# Pairing a minibinder with the strands of LptC

A site built from β-strands poses a double chemical problem. Its exposed backbone groups need hydrogen-bond partners in the right geometry, while its side chains mix hydrocarbon, which favors burial, with charges that are costly to strip of water. Here the site belongs to LptC, the periplasmic protein of the LPS export ABC transporter, from Chlorobiaceae, and the binder has 65 residues.

Target sequence, possibly a single domain: MARVDLTTSGIRHGVVQAAHEAEYRTKNGSEYHLDGGVKLTLFDDNGRATTTITAESAVIHDNQDIEATGSVVVTSTEGTILSTEYVRRSAKDTMIRSDRAVTITMPEEIIRGKGFESDQALKRYRIFRGSGEALIQQ

Starting binder: MEKRRFNIEELEEEYGPVENFPLEVEEDGRLFLELEFRGEIIDVESDDFNELFQKAVEEVKKRAN

Structure prediction before any mutation:
């Protein structure tokens, strides 16, 4: 089991765990390729875990952007679940994005779309080409 | 009470083409949905998903005659 800590100026903002890891050197640092099942935990500025992302594989770029691919599930501590085949988390703005089909599941709602962008805690998000399932009084 | 799902494909099948713009969920719980139907932009908002989708369906129906 491999582990990669994501740290900026001594502050940890993420931990990535996977069955297999390969490191490739670049001119700006290292790029990590992870597979065999990947779990990413994201932290807020107070060190609290806000989000878990699971996937089949991931790439951590030397700018700390993360791409996760294959049966991607994003789970917030507040219970929102986002499912898709691909996400990219940008280190610059901490947003997560995809252009793939997405399903967001909450206790009473299921929302589907193609494409999304969100803060990493799934508190504020946009769903493109969206649809939903809800109880509608006729 | 009858349960119904909001589904853009079902709206298109019954009424004709509908362009779907972003569904936005704000941190405070406000919801926004924008559609284009027959050249008109439909904007609906609510703090409840059921009401939001119901408003969208009603606006499409009004314009479909």
């Amino acid at each position: 089991m491999a582990r990669v800590d994501l740290t900026t100026s001594g502050i940890r903002h993420g931990v990535v765990q996977a069955a297999h890891e390969a490191e490739y050197r670049t001119k700006n640092g290292s790029e990590y390729h992870l597979d065999g099942g990947v779990k990413l935990t994201l932290f807020d500025d107070n060190g609290r875990a806000t989000t878990t992302i699971t996937a089949e594989s991931a790439v951590i770029h030397d700018n700390q952007d993360i791409e996760a691919t294959g049966s991607v599930v994003v789970t917030s501590t507040e219970g929102t679940i986002l499912s898709t085949e691909y996400v990219r988390r940008s280190a610059k703005d901490t947003m997560i994005r995809s252009d793939r089909a997405v399903t967001i599941t909450m206790p009473e709602e299921i929302i589907r779309g193609k494409g999304f962008e969100s803060d990493q805690a799934l508190k504020r998000y946009r769903i493109f080409r969206g649809s939903g399932e809800a109880l509608i009084q006729q | 009470m009858e349960k119904r799902r909001f589904n853009i494909e079902e709206l298109e099948e019954e009424y004709g083409p509908v362009e779907n713009f972003p569904l936005e969920v704000e941190e405070d719980g406000r919801l926004f949905l924008e559609l284009e139907f027959r050249g008109e932009i439909i904007d609906v908002e609510s703090d409840d998903f059921n009401e939001l989708f119901q408003k969208a369906v009603e606006e499409v129906k009004k314009r479909a005659n």

Every structure and every effect on binding comes from a prediction model and its scoring of the interface, not from measurement.

Residues numbered above 100 here are the target's, and the others are the binder's. Initially, binder strand 1 lies along target residues 132–136, strand 2 pairs with Tyr125 and Ile127, and helix 2 sets Phe49 against Met106, Glu109 and Ile111. Each candidate is made from the current lead, at first the starting binder, and compared with it.

## Helix 2 and strand 1

F6L/F49Y is inferior by the score. Leu6 keeps the strand 1 backbone bond to target Gly132. Tyr49 still touches Glu109 and Ile111, but loses Met106 and hydrogen-bonds to the backbone of Ser131. The hydroxyl may draw the ring away from a nonpolar seat, although either mutation could be responsible.

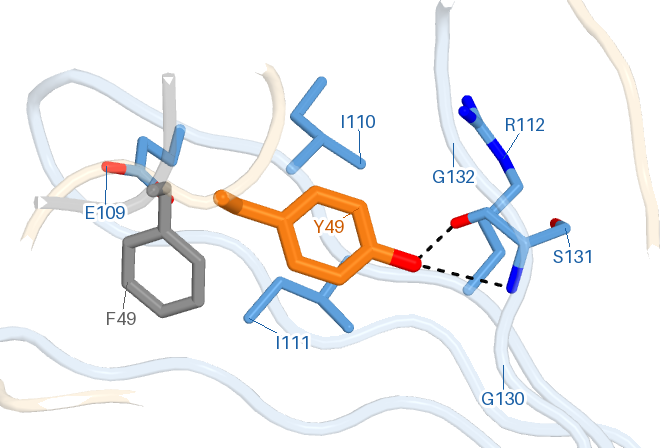
F49Y beside target Glu109, Ile111 and Ser131, with the old side chain gray, the new one orange and target residues blue. These views use one predicted model apiece and draw its polar contacts as dashes; the text counts only contacts that most of the models share.

Q54I scores about level with the current lead. On helix 2, Gln54 only grazes target Ile136, whereas Ile54 rests against both Leu135 and Ile136, and binder Phe53 picks up Ser131. The extra hydrophobic contact brings no evident return, and the mutation is not kept.

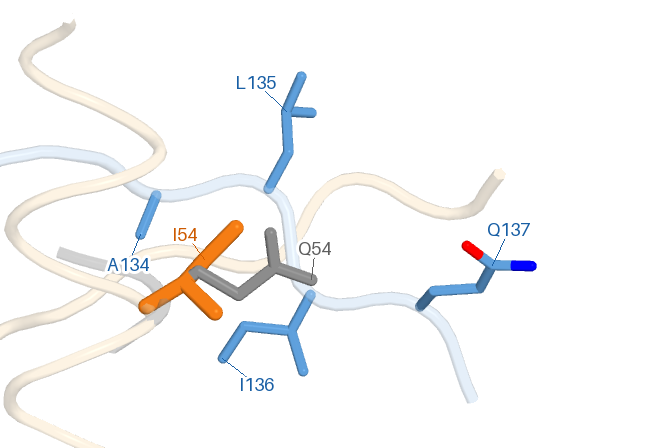
Q54I with target Leu135 and Ile136.

Q54E also leaves the score essentially unchanged. Glu54 has no lasting contact with the target, and binder Asn20 lets go of Arg129. Since hydrocarbon and a negative charge fare alike, position 54 appears peripheral. Gln54 stays.

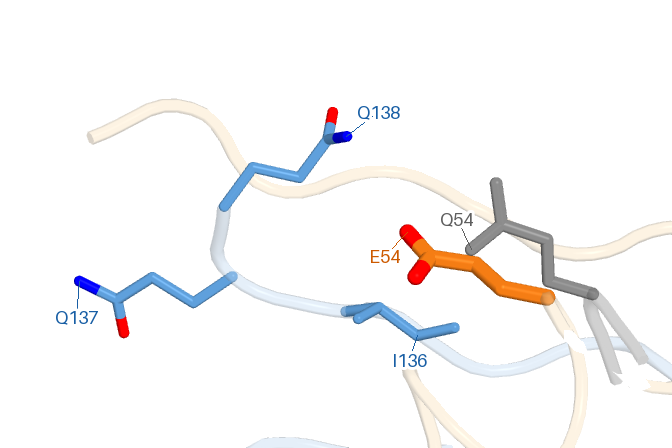
Q54E with target Ile136, Gln137 and Gln138.

## The paired strands and their neighbors

K3I/N20L/L23F is inferior by the score. In the current lead, Lys3 on strand 1 touches target Leu135. On strand 2, Asn20 contacts Arg129 and bonds to the Gly130 backbone, while Leu23 pairs with Ile127. The candidate cannot be placed reliably on the target, so its contacts cannot show which mutation does the harm.

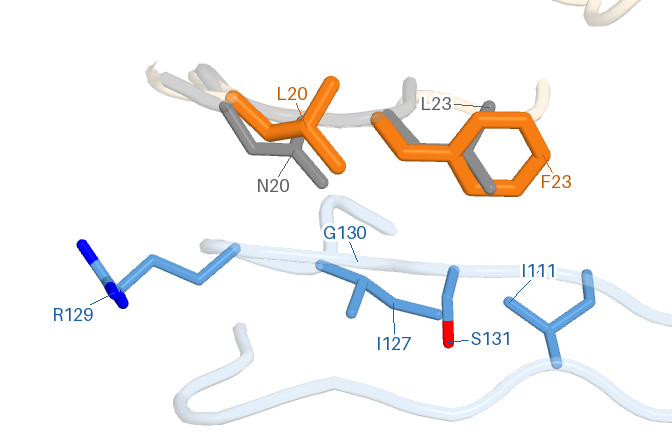
L23F and N20L with target Ile111, Ile127, Arg129 and Gly130.

By the score, F21P is inferior too. Phe21 makes only a glancing contact with target Ile127, yet its replacement leaves the binding position uncertain. Proline has no amide hydrogen and restricts backbone angles, so it probably disturbs strand 2 itself.

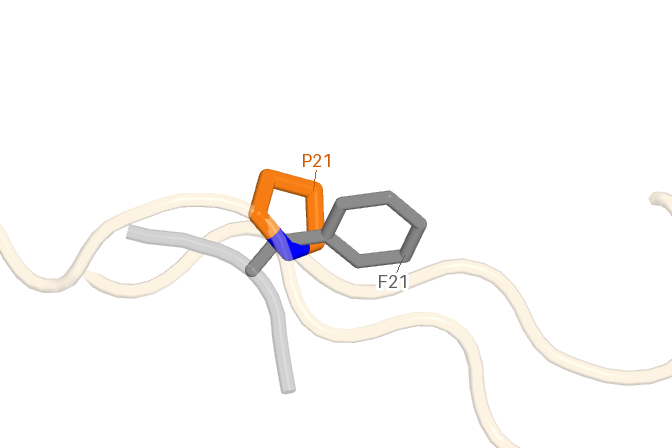
F21P, with no target residue near enough to be drawn.

E12K/N20F/N50A is superior by the score and becomes the current lead. Position 12, on helix 1, has no stable target contact before or after. Phe20 gives up the asparagine's bond to Gly130 and only brushes Arg129. On helix 2, Ala50 sits against Ile136, where Asn50 touched Ala134 and bonded to the Leu135 backbone.

Strand 1 also changes partners. Binder Glu2 and Arg4 now form backbone bonds with Gln138 and Ile136, while Phe6 moves from Gly132 to Ala134. This longer pairing may explain the gain, but no single mutation can be credited.

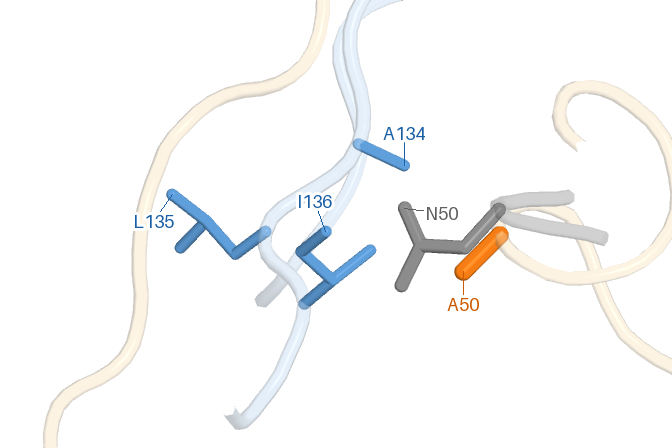
N50A with target Ala134, Leu135 and Ile136.

F20M/E27G/A50E is inferior by the score. Met20 engages target Gly130 and Ser131 more closely than Phe20 did, and Glu50 reaches Leu135 as well as Ile136. However, Gly27 in the loop after strand 2 loosens the contact with Lys123, and helix 1 loses its bonds from Ile8 to Gly132 and Glu9 to Ser131. Those losses, or a carboxylate set against hydrocarbon, could outweigh the added contacts.

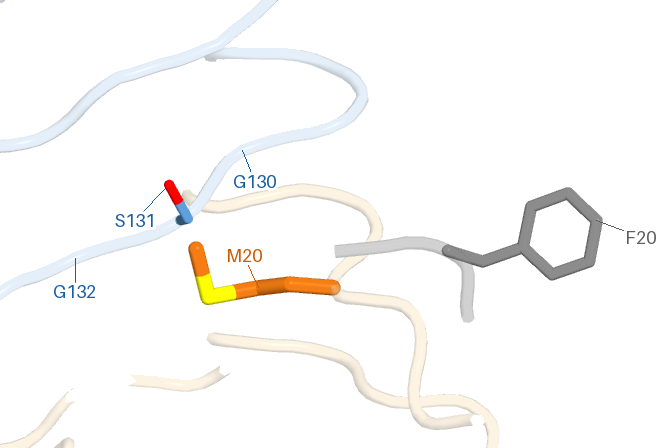
F20M with target Gly130, Ser131 and Gly132, the old binder superimposed on the new pose.

## The Met106 patch and the strand register

F49L alone is inferior by the score. Leu49 keeps target Glu109 and Ile111 and adds Ala134, but no longer reaches Met106. Binder Asp48 also comes close to Glu109, bringing two negative charges together. This mutation isolates position 49 and suggests that hydrophobicity is not enough: the patch seems to need the reach and flat face of a phenyl ring.

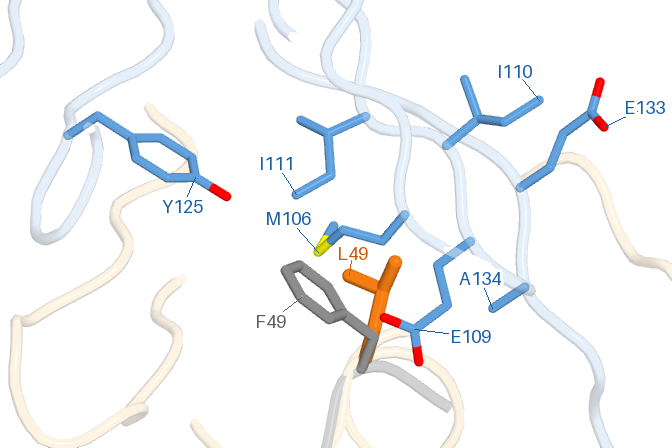
F49L with target Met106, Glu109, Ile111 and Ala134.

For R4A, the score is about the same. The binder shifts, and the register of strand 1, meaning which residues pair across the strands, slides by two. Position 4 bonds to target Ala134 instead of Ile136, Glu2 moves from Gln138 to Ile136, and Phe6 loses Ala134. Apparently more than one register is workable. Arg4 is retained.

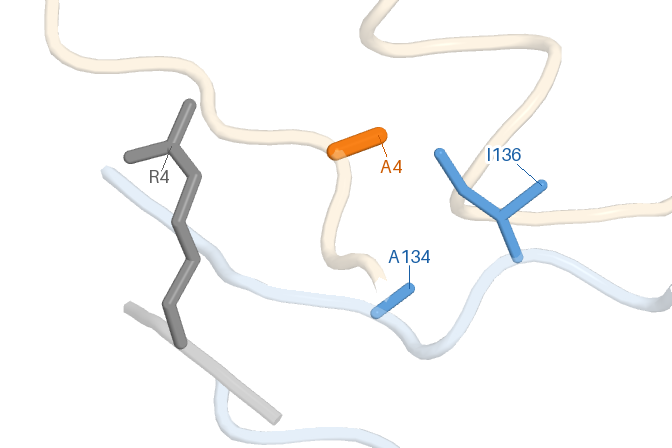
R4A with target Ala134 and Ile136, the old binder superimposed on the new pose.

The score rates F20Y/F21V/F49L inferior. Tyr20 lies more fully against target Arg129 and Gly130, the backbone bond from position 21 switches from Gly130 to Arg129, and binder Glu27 gains a salt bridge and a backbone bond with Lys123. Leu49, however, misses both Met106 and Ile111, and Glu9 loses its bond to Ser131. F49L is already unfavorable alone, so the strand 2 mutations need not be at fault.

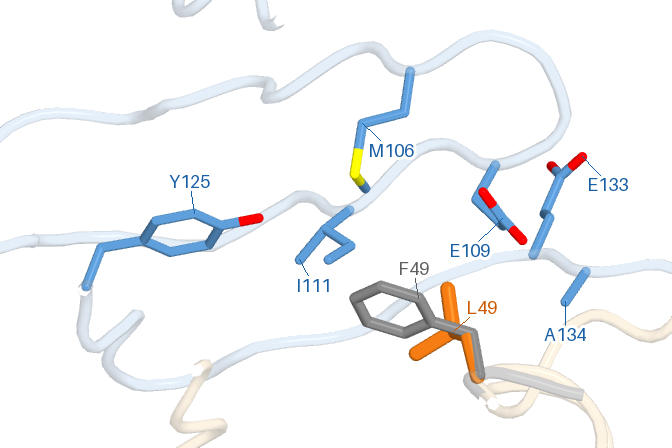
F49L with target Met106, Glu109, Ile111 and Ala134.

F6Q/F49A is far inferior by the score. Phe6 had paired with target Ala134 and leaned on Ile136, while Phe49 covered the Met106 patch. Without these rings, the model finds no dependable placement. Removing so much nonpolar surface is a likely cause, though the share of each mutation is unknown.

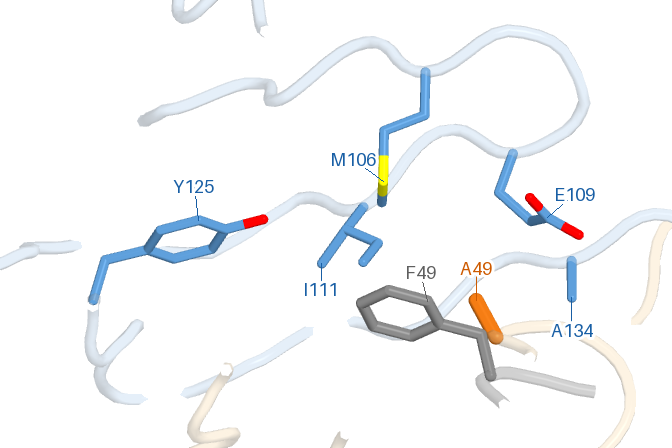
F49A with target Met106, Glu109 and Ile111.

K3F/E27A/A50G comes out inferior by the score. Phe3 touches the same target residues as Lys3, namely Leu135, Ile136 and Gln137. Ala27 stays against Lys123 and adds a backbone bond. Gly50 only skims Ala134 and Ile136, and binder Phe21 loses its bond to Gly130. Glycine removes a packing methyl group and tends to destabilize helices, which may contribute.

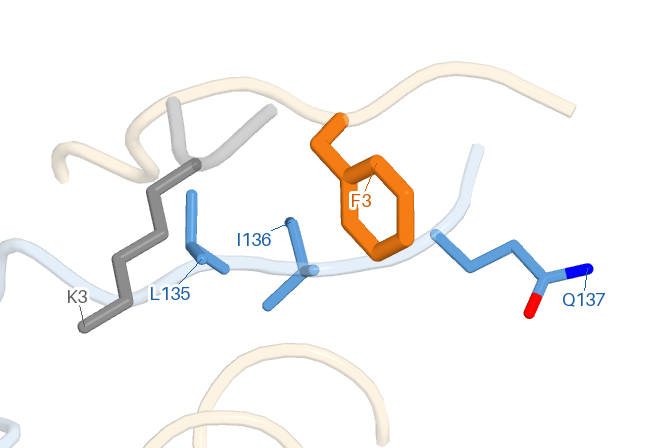
K3F with target Leu135, Ile136 and Gln137, the old binder superimposed on the new pose.

## Around the Arg129–Gly132 turn

F21H/L31K is superior by the score and takes over as the current lead. His21 lacks the backbone bond that Phe21 made to target Gly130 and only lightly meets Phe128 and Arg129. Position 31, on strand 3, has no persistent target contact either way. In this design, binder Phe20 bonds to the Gly130 backbone and lies against Ile127, Gly130 and Ser131. The mutated residues' own contacts do not explain the gain.

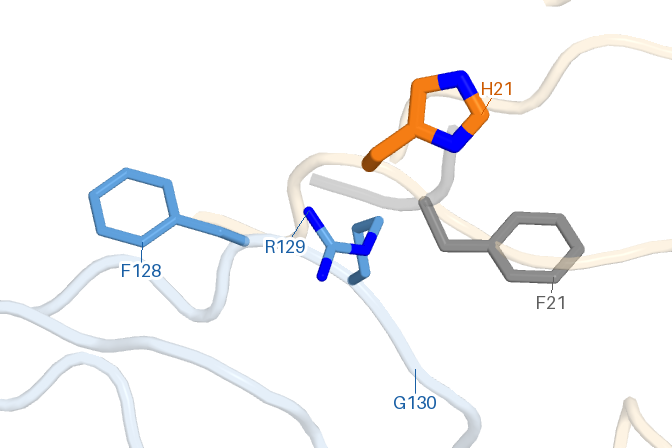
F21H with target Phe128, Arg129 and Gly130.

E9A/F20S/E27Q proves inferior by the score. Ala9 loses the glutamate's contact with target Ser131, and Ser20 trades the phenylalanine's packing and backbone bond for a faint touch on Arg129. Gln27 adds a backbone bond to Lys123, but on strand 1, Phe6 loses its bond to Ala134 and Asn7 leaves Glu133. Shrinking two side chains at the turn plausibly loosens the adjoining strand.

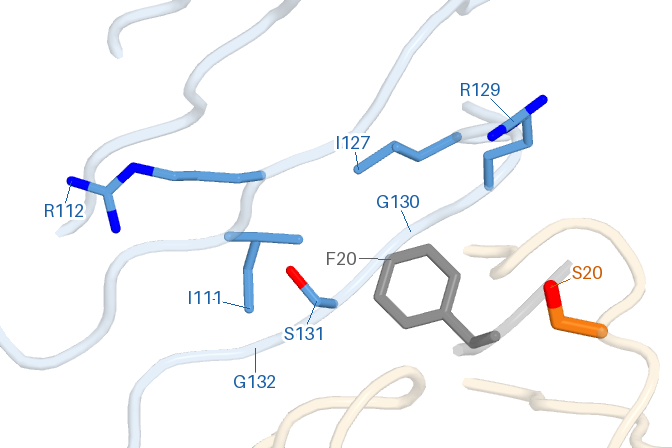
F20S with target Ile127, Arg129, Gly130 and Ser131.

I8F makes no clear difference to the score. At the start of helix 1, Phe8 preserves the backbone bond to target Gly132 and rests on Ser131, which binder Glu9 no longer touches. Pro22 gains Phe128. The larger side chain seems only to redistribute contacts, and Ile8 remains.

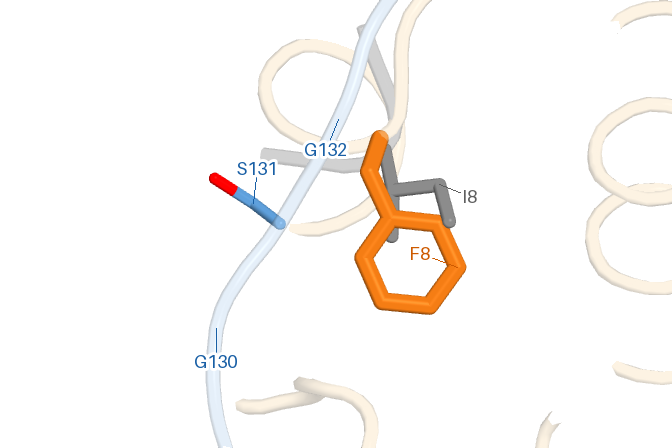
I8F with target Gly130, Ser131 and Gly132.

I8L/F20L is inferior by the score. Leu8 loses the bond to target Gly132 and just grazes Gly130, while Leu20 keeps none of the phenylalanine's contacts. The binder shifts, with Glu2, Arg4 and Phe6 now pairing with Ile136, Ala134 and Gly132. A similar slide was neutral with R4A, so the lost grip on the turn is the likelier cost.

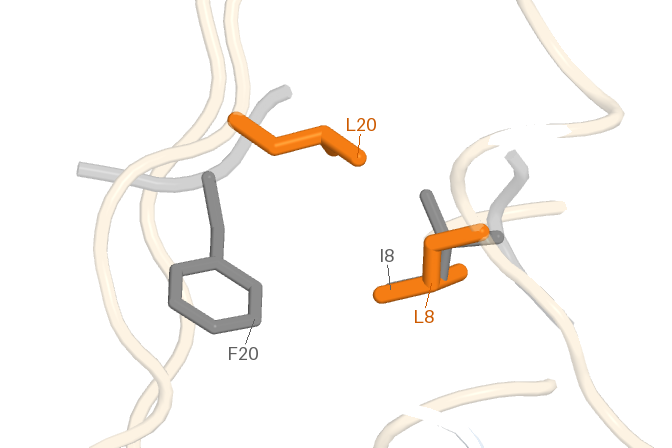
F20L and I8L, the old binder superimposed on the new pose, with no target residue near enough to be drawn.

## Strand 2 and the Glu109 region

By the score, H21Y/E26I/F49T is inferior. Tyr21 forms a backbone bond to target Gly130, and Ile26, like Glu26, is only marginally in contact with Lys123 and Arg124. Thr49 hydrogen-bonds to Glu109 and touches Ala134 but abandons Met106 and Ile111, while binder Lys31 gains a salt bridge to Glu109. As with Tyr49, new polar bonds seem not to replace the lost packing, although the mutations cannot be separated.

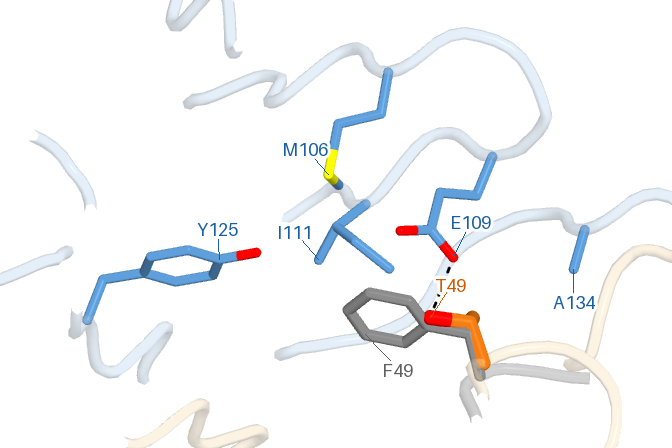
F49T with target Met106, Glu109, Ile111 and Ala134.

E19Y is superior by the score and is carried forward. Glu19, on strand 2, lay against target Arg129, whereas Tyr19 has no consistent target contact, so direct contacts do not account for the gain. Tyrosine suits β-strands better than glutamate does and might steady this segment, where His21 now bonds to the Gly130 backbone.

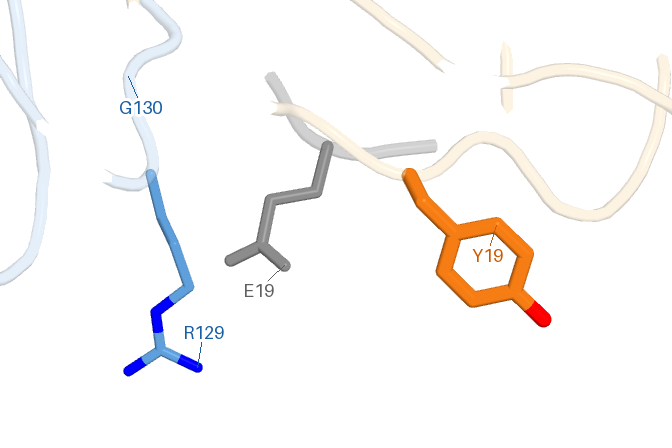
E19Y with target Arg129 and Gly130.

## The assembled interface

The best design overall carries E12K/E19Y/N20F/F21H/L31K/N50A. It is far superior to the starting binder by the score, and its interface is predicted with confidence.

Final sequence: MEKRRFNIEELKEEYGPVYFHPLEVEEDGRKFLELEFRGEIIDVESDDFAELFQKAVEEVKKRAN

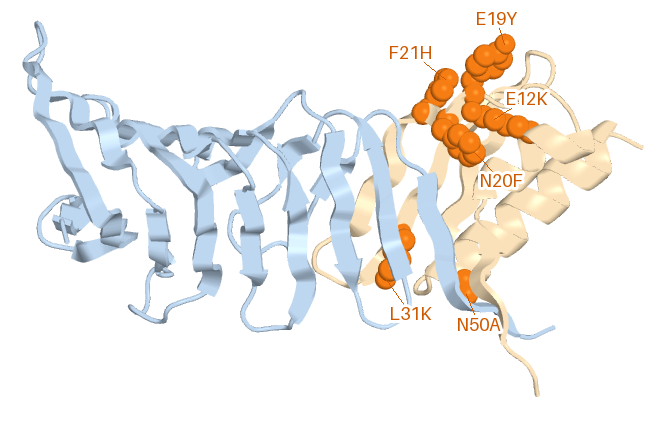
The whole final complex, with the target pale blue, the binder pale orange and side chains that differ from the start as orange spheres.

## What the target wants

The predictions favor backbone pairing on both sides of the target's 129–132 turn. Binder Arg4, Phe6 and Ile8 pair with Ile136, Ala134 and Gly132, while His21, Leu23 and Val25 pair with Gly130, Ile127 and Tyr125. These segments need residues compatible with an extended backbone, and proline at 21 is disfavored.

The clearest side-chain preference is phenylalanine at binder position 49, spanning target Met106, Glu109 and Ile111. Every replacement with a readable placement loses Met106, and every candidate that replaces it is inferior. The predictions also favor keeping Phe6 against Ile136, Phe20 at the turn and a small, helix-forming alanine at 50, though these were only changed alongside other mutations.

Polar side chains complete the modelled interface. Binder Lys3, Arg5 and Glu24 form salt bridges with target Glu108, Glu133 and Arg126, and Asn7 and Glu9 hydrogen-bond to Glu133 and Ser131. Their individual value is untested, as is relieving the like-charge approach of binder Asp48 to Glu109. Extra hydrophobic contact at 8 or 54 brings no clear predicted benefit. Above all, the predictions argue against giving up the Phe49 packing or the contacts at the turn in exchange for new bonds elsewhere.